# A nanobody on the strands of a thioesterase: substitutions round by round

The surface in question is mostly strand, with helix and loop residues contributing to it. It belongs to acyl-coenzyme A thioesterase THEM4 from an unclassified member of the Elusimicrobiota, and the binder covering it is a nanobody. Nothing here was tested at the bench: the structures are computed, and so is every effect on binding.

Target sequence: MSRKARRWRSFLTLPLRMRGGRKESLMANVVNAAPPEVTVPDSWKPAKPFDAFDTVGQFIPHAVTDDRLLVRYFQDETGALKTWAWFGPGAEGAPGRVHGGSVSAMLDEVLGAAVWMTGMPVVTVTLKIRYRHPLPVGTICDIETTIERMTAKRAVVTGVLTARGGKAIAEAEALYFRLPDSELPPGLDAILARRRAQ

Starting binder sequence: QVQLQESGGGSVQAGGSLTLSCAASGYTESILRMGWFRQAPGKENEGVAAITTFNGITTYADSVKGRFTISRDNAKDTVYLRMNSLKPEDTAIYYCASAVRYSSRSTTYDYWGQGTQVTVSS

Modelled complex:
Amino acid sequence: MSRKARRWRSFLTLPLRMRGGRKESLMANVVNAAPPEVTVPDSWKPAKPFDAFDTVGQFIPHAVTDDRLLVRYFQDETGALKTWAWFGPGAEGAPGRVHGGSVSAMLDEVLGAAVWMTGMPVVTVTLKIRYRHPLPVGTICDIETTIERMTAKRAVVTGVLTARGGKAIAEAEALYFRLPDSELPPGLDAILARRRAQ
Amino acid sequence: QVQLQESGGGSVQAGGSLTLSCAASGYTESILRMGWFRQAPGKENEGVAAITTFNGITTYADSVKGRFTISRDNAKDTVYLRMNSLKPEDTAIYYCASAVRYSSRSTTYDYWGQGTQVTVSS
């Protein structure tokens, strides 16, 4: 394995960093390992925008799997999608700050969820992100979405990621195209057809 | 482009019932939420009831809870407002509205019907 020069840089200016590298340092820990308790209004109900996909192989996990990213979905009493998002130490870019790619991935996931909840299965065609402010690692965020336009085959969605108790961190606009029925996993087509019929 | 046509308004005695209908036409596949609003003489427009098309969740103004029911016929692109136990203060022009945008913060209604009069006499 490459233990490499970087590794020998030694203790000199060690390691304010929690991320990667050869990471055998025992001094970097601990407090960052688990996401905080999910805190949302009691009136919100858990939601599953992706239904059949929420348990396996997800890039943005819906249950704790590591120290990177976590998302939880809810619906308020009007049926609006509400999102609790956490960015952990594994989502770091610049020291102490969440990587812009982590923010982009979360926004892509959540804006897509807004469309999937309507019963329209989609994939991302365009994602435009405007980064407004840096986001500290460990921050809980809320994401608000708006379906700006929706046709039989397309949806345009905007979203805003906001740090709790703080500022809007990033804004997104995405274009989604409908997956053809022939590309849906077995069993999912029946679930989505039931949602459309309601 | 969505067009909305209300029907079913009229006059009724207090305690009576009416059912309003709102038929949507045009690009109805884009409708994400539908609602009823009303405006009484000398008063501001107020939301009465709304339904989200893809999950069926309904909301009601406090003044009508337990008396009014909103429902949707998915096959016909039609929403209904069943109004029971009507009171004179329910007298108003009732408007159907639809939203083709859906926000996690608030709903802006993009298309409106012409309105239908409901009159409740003592």

Numbering runs sequentially along each chain, not by an antibody scheme. On the target, the covered strand residues are Q75 to L81 and K82, together with E144 to M150; M117 and T118 come from a helix. In the starting model, the binder's CDR3 does much of the work. Y102, S103 and S104 hydrogen-bond along both strand stretches, while R101 and R105 lie against the target's E148 and E144. CDR2 covers T78, G79, M117 and T118. CDR1 adds L32 against I147, and R33, whose side chain hydrogen-bonds to the backbone of T78.

## Round 1: R to F at position 105

The R to F variant at position 105 is predicted to lose affinity. In CDR3, the binder's R105 rests against the target's E144, and F105 still does. What disappears is the positive charge beside an acidic residue, which probably accounts for the loss. The working design keeps R105.

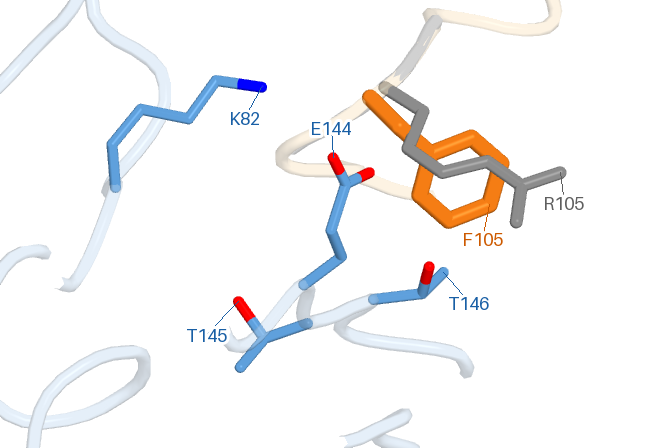
R to F at position 105, with the old side chain in gray, the new one in orange and target residues K82, E144, T145 and T146 in blue. Throughout, dashed lines are the polar contacts of just the one model drawn; a bond that most other predictions lack is treated as absent in the text.

## Round 2: T to D at position 107

T to D at position 107 is worth a look, because it is expected to impair binding to the target. This CDR3 residue has no steady contact with the target, either as T or as D. The contacts therefore don't explain the result, though the substitution does add a negative charge. T107 stays.

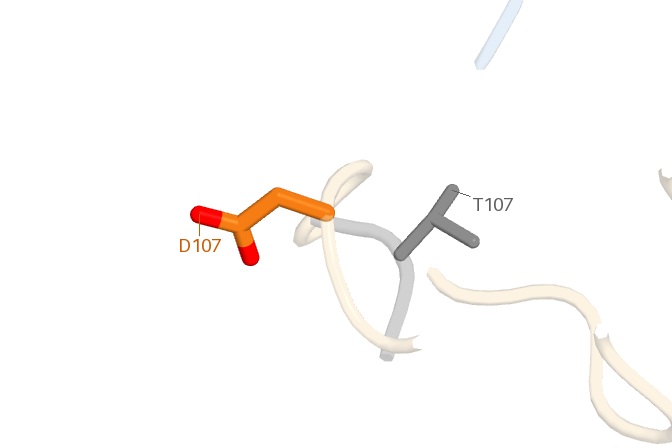
T to D at position 107, with the old binder laid onto the new pose and no target residue close enough to be drawn.

## Round 3: R to L at position 33

A note for the binder: R to L at position 33 makes it bind the target far worse, according to the model. The CDR1 side chain of R33 hydrogen-bonds to the backbone of the target's T78. Leucine is nonpolar and cannot make that bond, a likely reason for the drop. The model also finds no placement of this variant it can trust, so its new contacts can't be read. R33 stays.

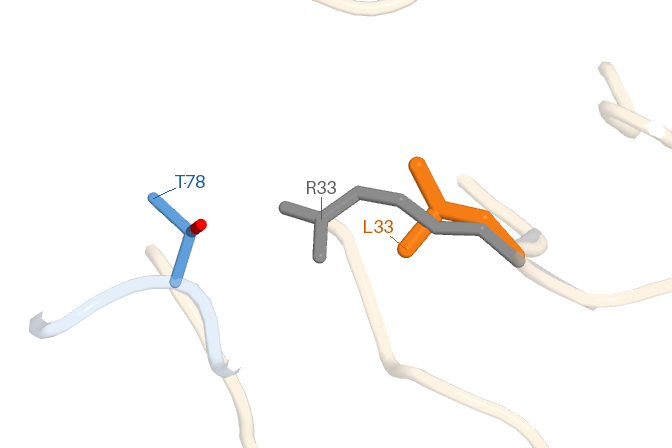
R to L at position 33, with the variant laid onto the earlier design's pose and target residue T78 drawn.

## Round 4: R to Y at position 101

The R to Y variant at position 101 is predicted to lose a great deal of affinity. R101, in CDR3, lies against the target's E148, where its positive charge suits an acidic neighbor. Tyrosine carries no such charge, which may be why it fares badly. Again the model settles on no reliable pose, so the new contacts remain unknown. R101 stays.

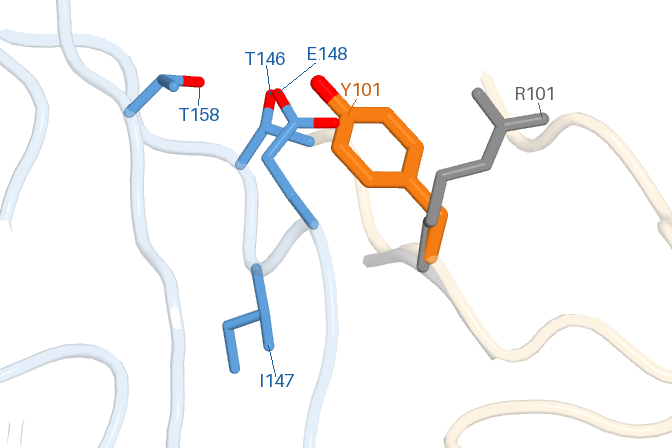
R to Y at position 101, with the variant laid onto the earlier design's pose and target residues T146, I147, E148 and T158 drawn.

## Round 5: S to G at position 30

S to G at position 30 is worth a look, because it is predicted to improve binding to the target. In CDR1, S30 makes only slight contact with the target's M150. G30 forms a backbone-to-backbone hydrogen bond with M150, and the neighboring E29 of the binder now rests against the target's R149. Perhaps losing the side chain lets the backbone come close enough to bond. The working design now carries G30.

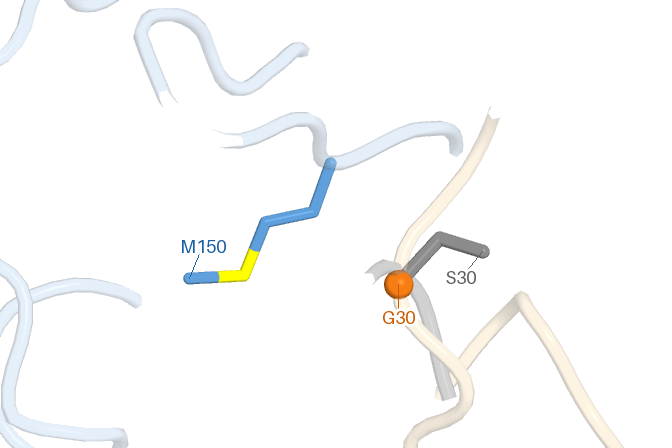
S to G at position 30, with target residue M150 drawn.

## Round 6: I to V at position 57

A note for the binder: I to V at position 57 makes it bind the target better, by prediction. This CDR2 residue touches the target's T78 and G79 before and after. The difference appears next door, where the side chain of the binder's N55 gains hydrogen bonds to Q75 and to the backbone of G79. Valine is slightly smaller than isoleucine, which may leave room for them. V57 joins G30 in the working design.

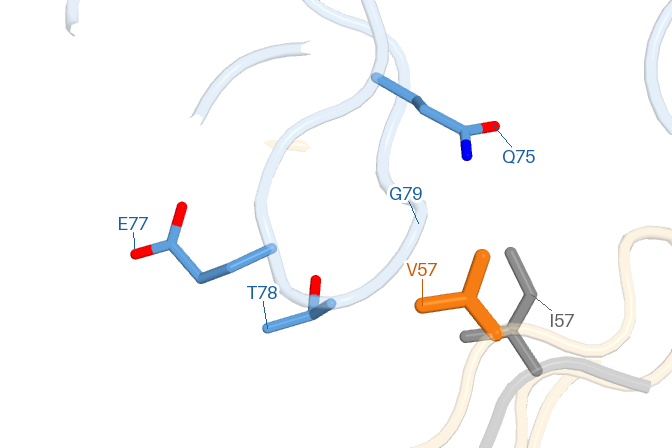
I to V at position 57, with target residues Q75, E77, T78 and G79 drawn.

## Round 7: S to D at position 104

The S to D variant at position 104 is predicted to lose much of its affinity. S104, in CDR3, bonds through its backbone to the target's K82 and T145, and through its side chain to E144 and the backbone of T145. D104 keeps all of these except the bond to E144, and now sets a negative charge near that acidic residue. This repulsion is a plausible cause, even though the binder's R105 gains a salt bridge with E144. The bond from N55 to Q75 also goes. S104 stays.

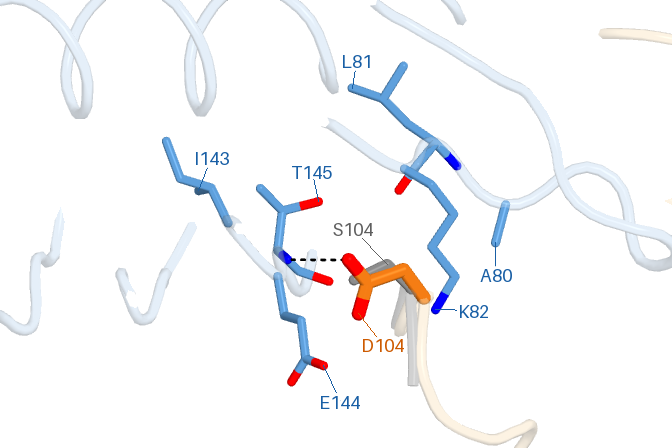
S to D at position 104, with target residues A80, L81, K82, I143, E144 and T145 drawn.

## Round 8: T to I at position 59

T to I at position 59 is worth a look, because it is expected to impair binding to the target. In CDR2, both T59 and I59 sit against the target's T78. Nearby, however, the binder's T52 loses its hydrogen bond to the backbone of T78, and N55 loses its bond to Q75. The larger side chain may disturb these neighbors. T59 stays.

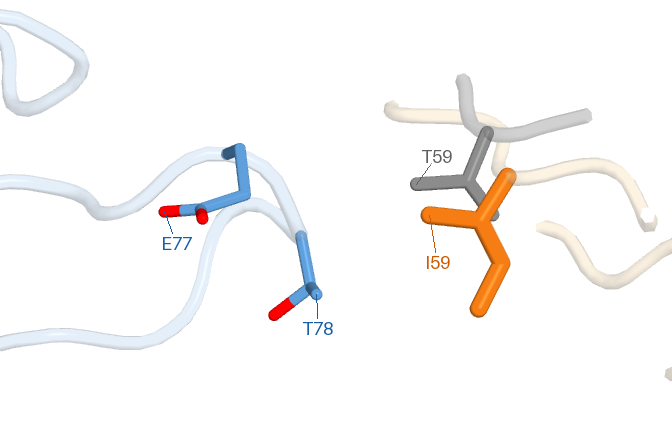
T to I at position 59, with target residues E77 and T78 drawn.

## Round 9: T to Y at position 28

A note for the binder: T to Y at position 28 makes it bind the target far worse, in the model's estimate. T28, in CDR1, only grazes the target's T151, and Y28 has no steady contact at all. N55 loses its bond to Q75 as well. These changes look too small to explain so large a drop. T28 stays.

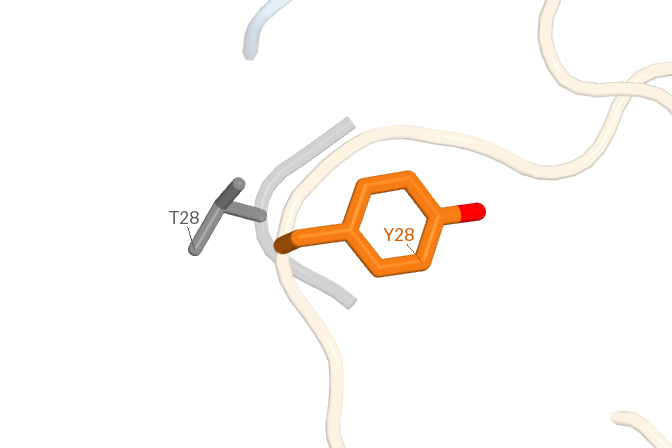
T to Y at position 28, with no target residue close enough to be drawn.

## Round 10: R to H at position 33

The R to H variant at position 33 is predicted to lose affinity. The side-chain bond from R33 to the backbone of the target's T78 vanishes, and H33 finds no steady contact to replace it. Histidine is polar but shorter than arginine, which may be why. The pose also shifts, and N55 loses its bond to Q75. R33 stays.

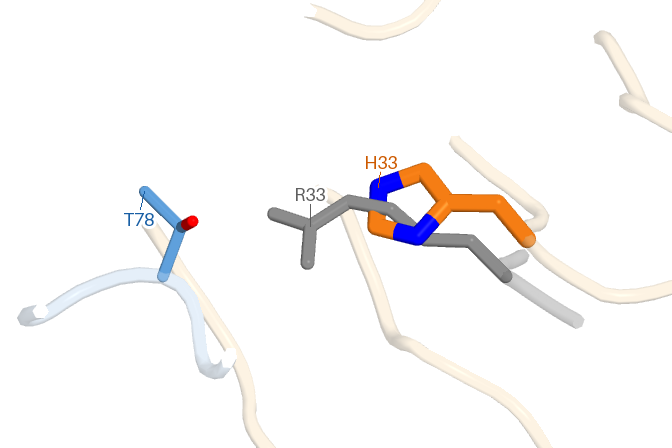
R to H at position 33, with target residue T78 drawn.

## Round 11: R to L at position 33

R to L at position 33 is worth a look, because it is predicted to impair binding to the target severely. This is the substitution from round 3, now made on a working design that carries G30 and V57. L33 has no steady contact, so the bond to the backbone of T78 is gone, and T52 loses its own bond there too. The nonpolar side chain again offers no replacement. R33 stays.

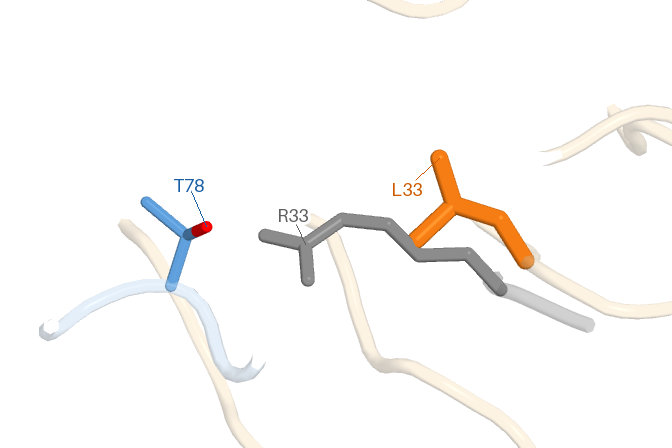
R to L at position 33, made on the later working design, with target residue T78 drawn.

## Round 12: S to R at position 104

A note for the binder: S to R at position 104 makes it bind the target far worse, the model predicts. The bonds of S104 to K82, E144 and T145 all disappear. R104 instead lies against the target's T146 and pairs with E148 through a salt bridge and a backbone-to-backbone hydrogen bond. The whole pose is different, perhaps because arginine is too bulky for serine's place. S104 stays.

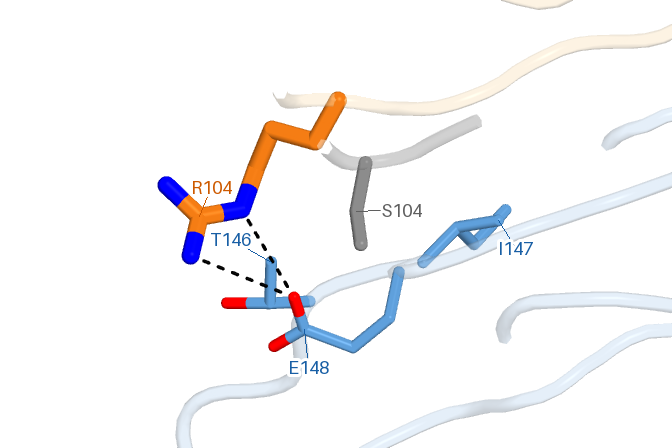
S to R at position 104, with the old binder laid onto the new pose and target residues T146, I147 and E148 drawn.

## Round 13: V to P at position 100

The V to P variant at position 100 is predicted to lose much of its affinity. V100, in CDR3, has only a marginal contact with the target's I147, and the model gives no dependable pose for P100. The contacts explain little; proline's rigid backbone may upset the loop. V100 stays.

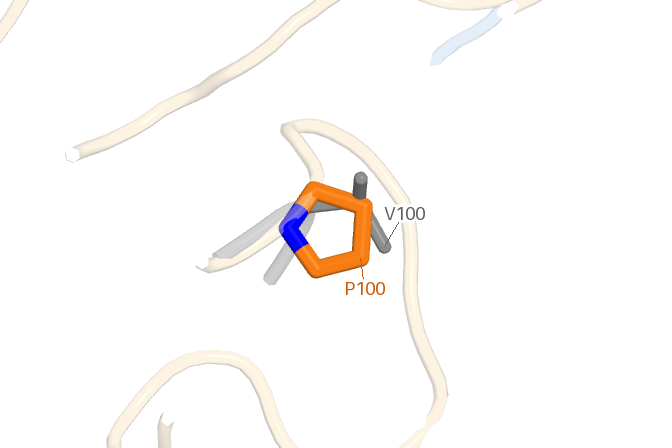
V to P at position 100, with the variant laid onto the earlier design's pose and no target residue close enough to be drawn.

## Round 14: Y to N at position 102

Y to N at position 102 is worth a look, because it is expected to impair binding to the target. The CDR3 side chain of Y102 bonds to the backbone of the target's G79 and A80 and lies against A80. N102 keeps only the backbone-to-backbone bond with I147. Asparagine is probably too small to replace the tyrosine. Y102 stays.

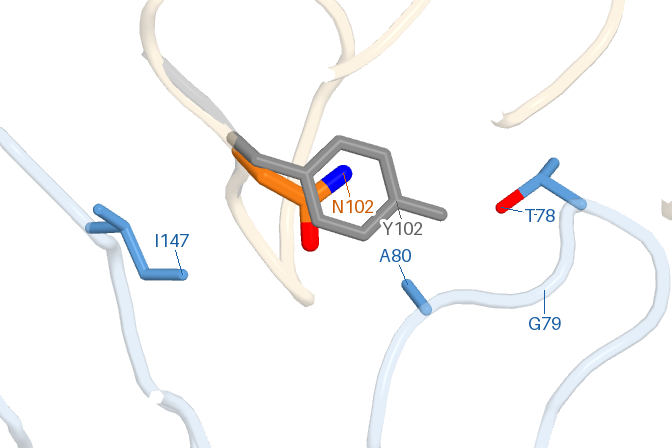
Y to N at position 102, with target residues T78, G79, A80 and I147 drawn.

## Round 15: F to P at position 54

A note for the binder: F to P at position 54 makes it bind the target far worse, by prediction. F54, in CDR2, covers the target's M117 and T118, whereas P54 reaches only T118. N55 also loses its bond to the backbone of G79. Two contacts appear, a backbone bond from the binder's G56 to Q198 and a salt bridge from R101 to E148, but they evidently don't compensate in the model. The loss of a large aromatic surface is a likely reason. F54 stays.

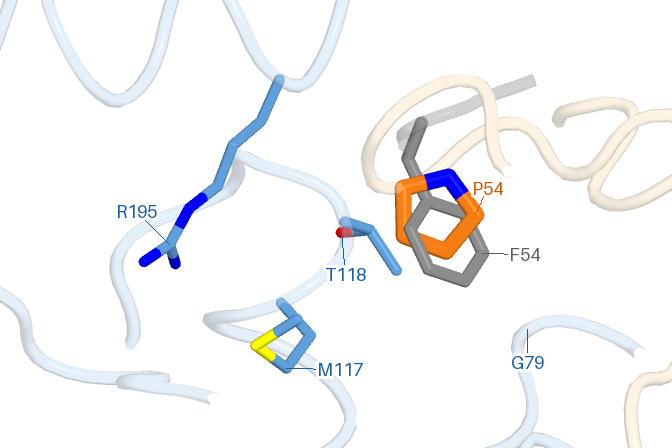
F to P at position 54, with target residues G79, M117, T118 and R195 drawn.

## Round 16: T to Y at position 59

The T to Y variant at position 59 is predicted to lose much of its affinity. T59 rests against the target's T78; Y59 makes only faint contact with E77 and T78, and N55 loses its bonds to both Q75 and the backbone of G79. Tyrosine's bulk probably fits poorly here. T59 stays.

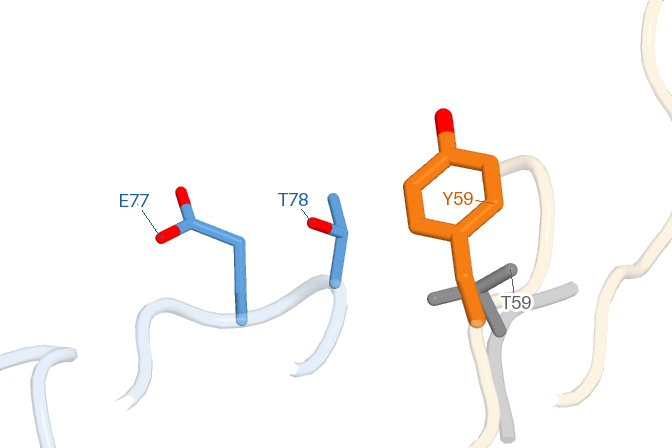
T to Y at position 59, with target residues E77 and T78 drawn.

## The best design overall

The best design is the starting nanobody with G30 and V57, and it is predicted to bind far better than the start. Confidence in its modelled interface is only moderate. That model also shows a salt bridge between the binder's E29 and the target's R149.

Final binder sequence: QVQLQESGGGSVQAGGSLTLSCAASGYTEGILRMGWFRQAPGKENEGVAAITTFNGVTTYADSVKGRFTISRDNAKDTVYLRMNSLKPEDTAIYYCASAVRYSSRSTTYDYWGQGTQVTVSS

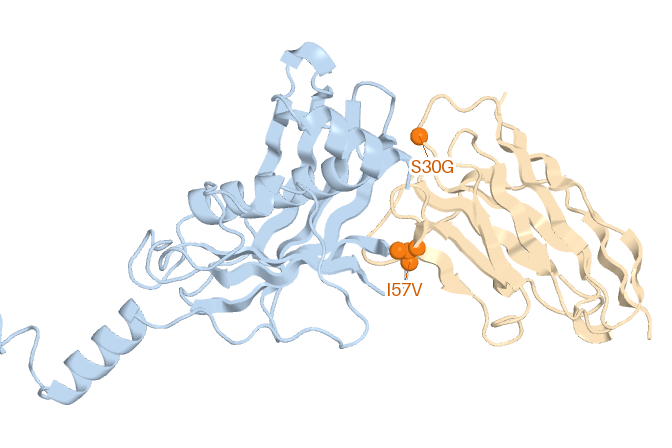
The whole final complex, with the target in pale blue, the binder in pale orange and the side chains that differ from the start as orange spheres.

## What this target wants from a binder

The predictions favor a CDR3 that runs along the target's strands. Position 102 calls for a large side chain that can both hydrogen-bond and cover A80; asparagine falls short. Position 104 calls for a small, uncharged one, since D and R both do badly there. Positions 101 and 105 face acidic residues, and arginine is preferred to the one aromatic tried at each.

In CDR1, position 33 favors arginine, which reaches the backbone of T78; neither H nor L keeps that bond. Glycine at position 30 is favored over serine, alongside a new backbone bond to M150.

In CDR2, position 54 wants a broad aromatic surface over M117 and T118. Position 57 prefers valine to isoleucine, and position 59 prefers threonine to the larger I or Y. N55 should be left free to bond with Q75 and G79, though it was never varied itself.

What to avoid is bulk at positions 59 and 104, loss of positive charge opposite E144 and E148, and proline at positions 54 and 100. Positions 28 and 107 advise caution: substitutions there are predicted to hurt, and the contacts don't show why.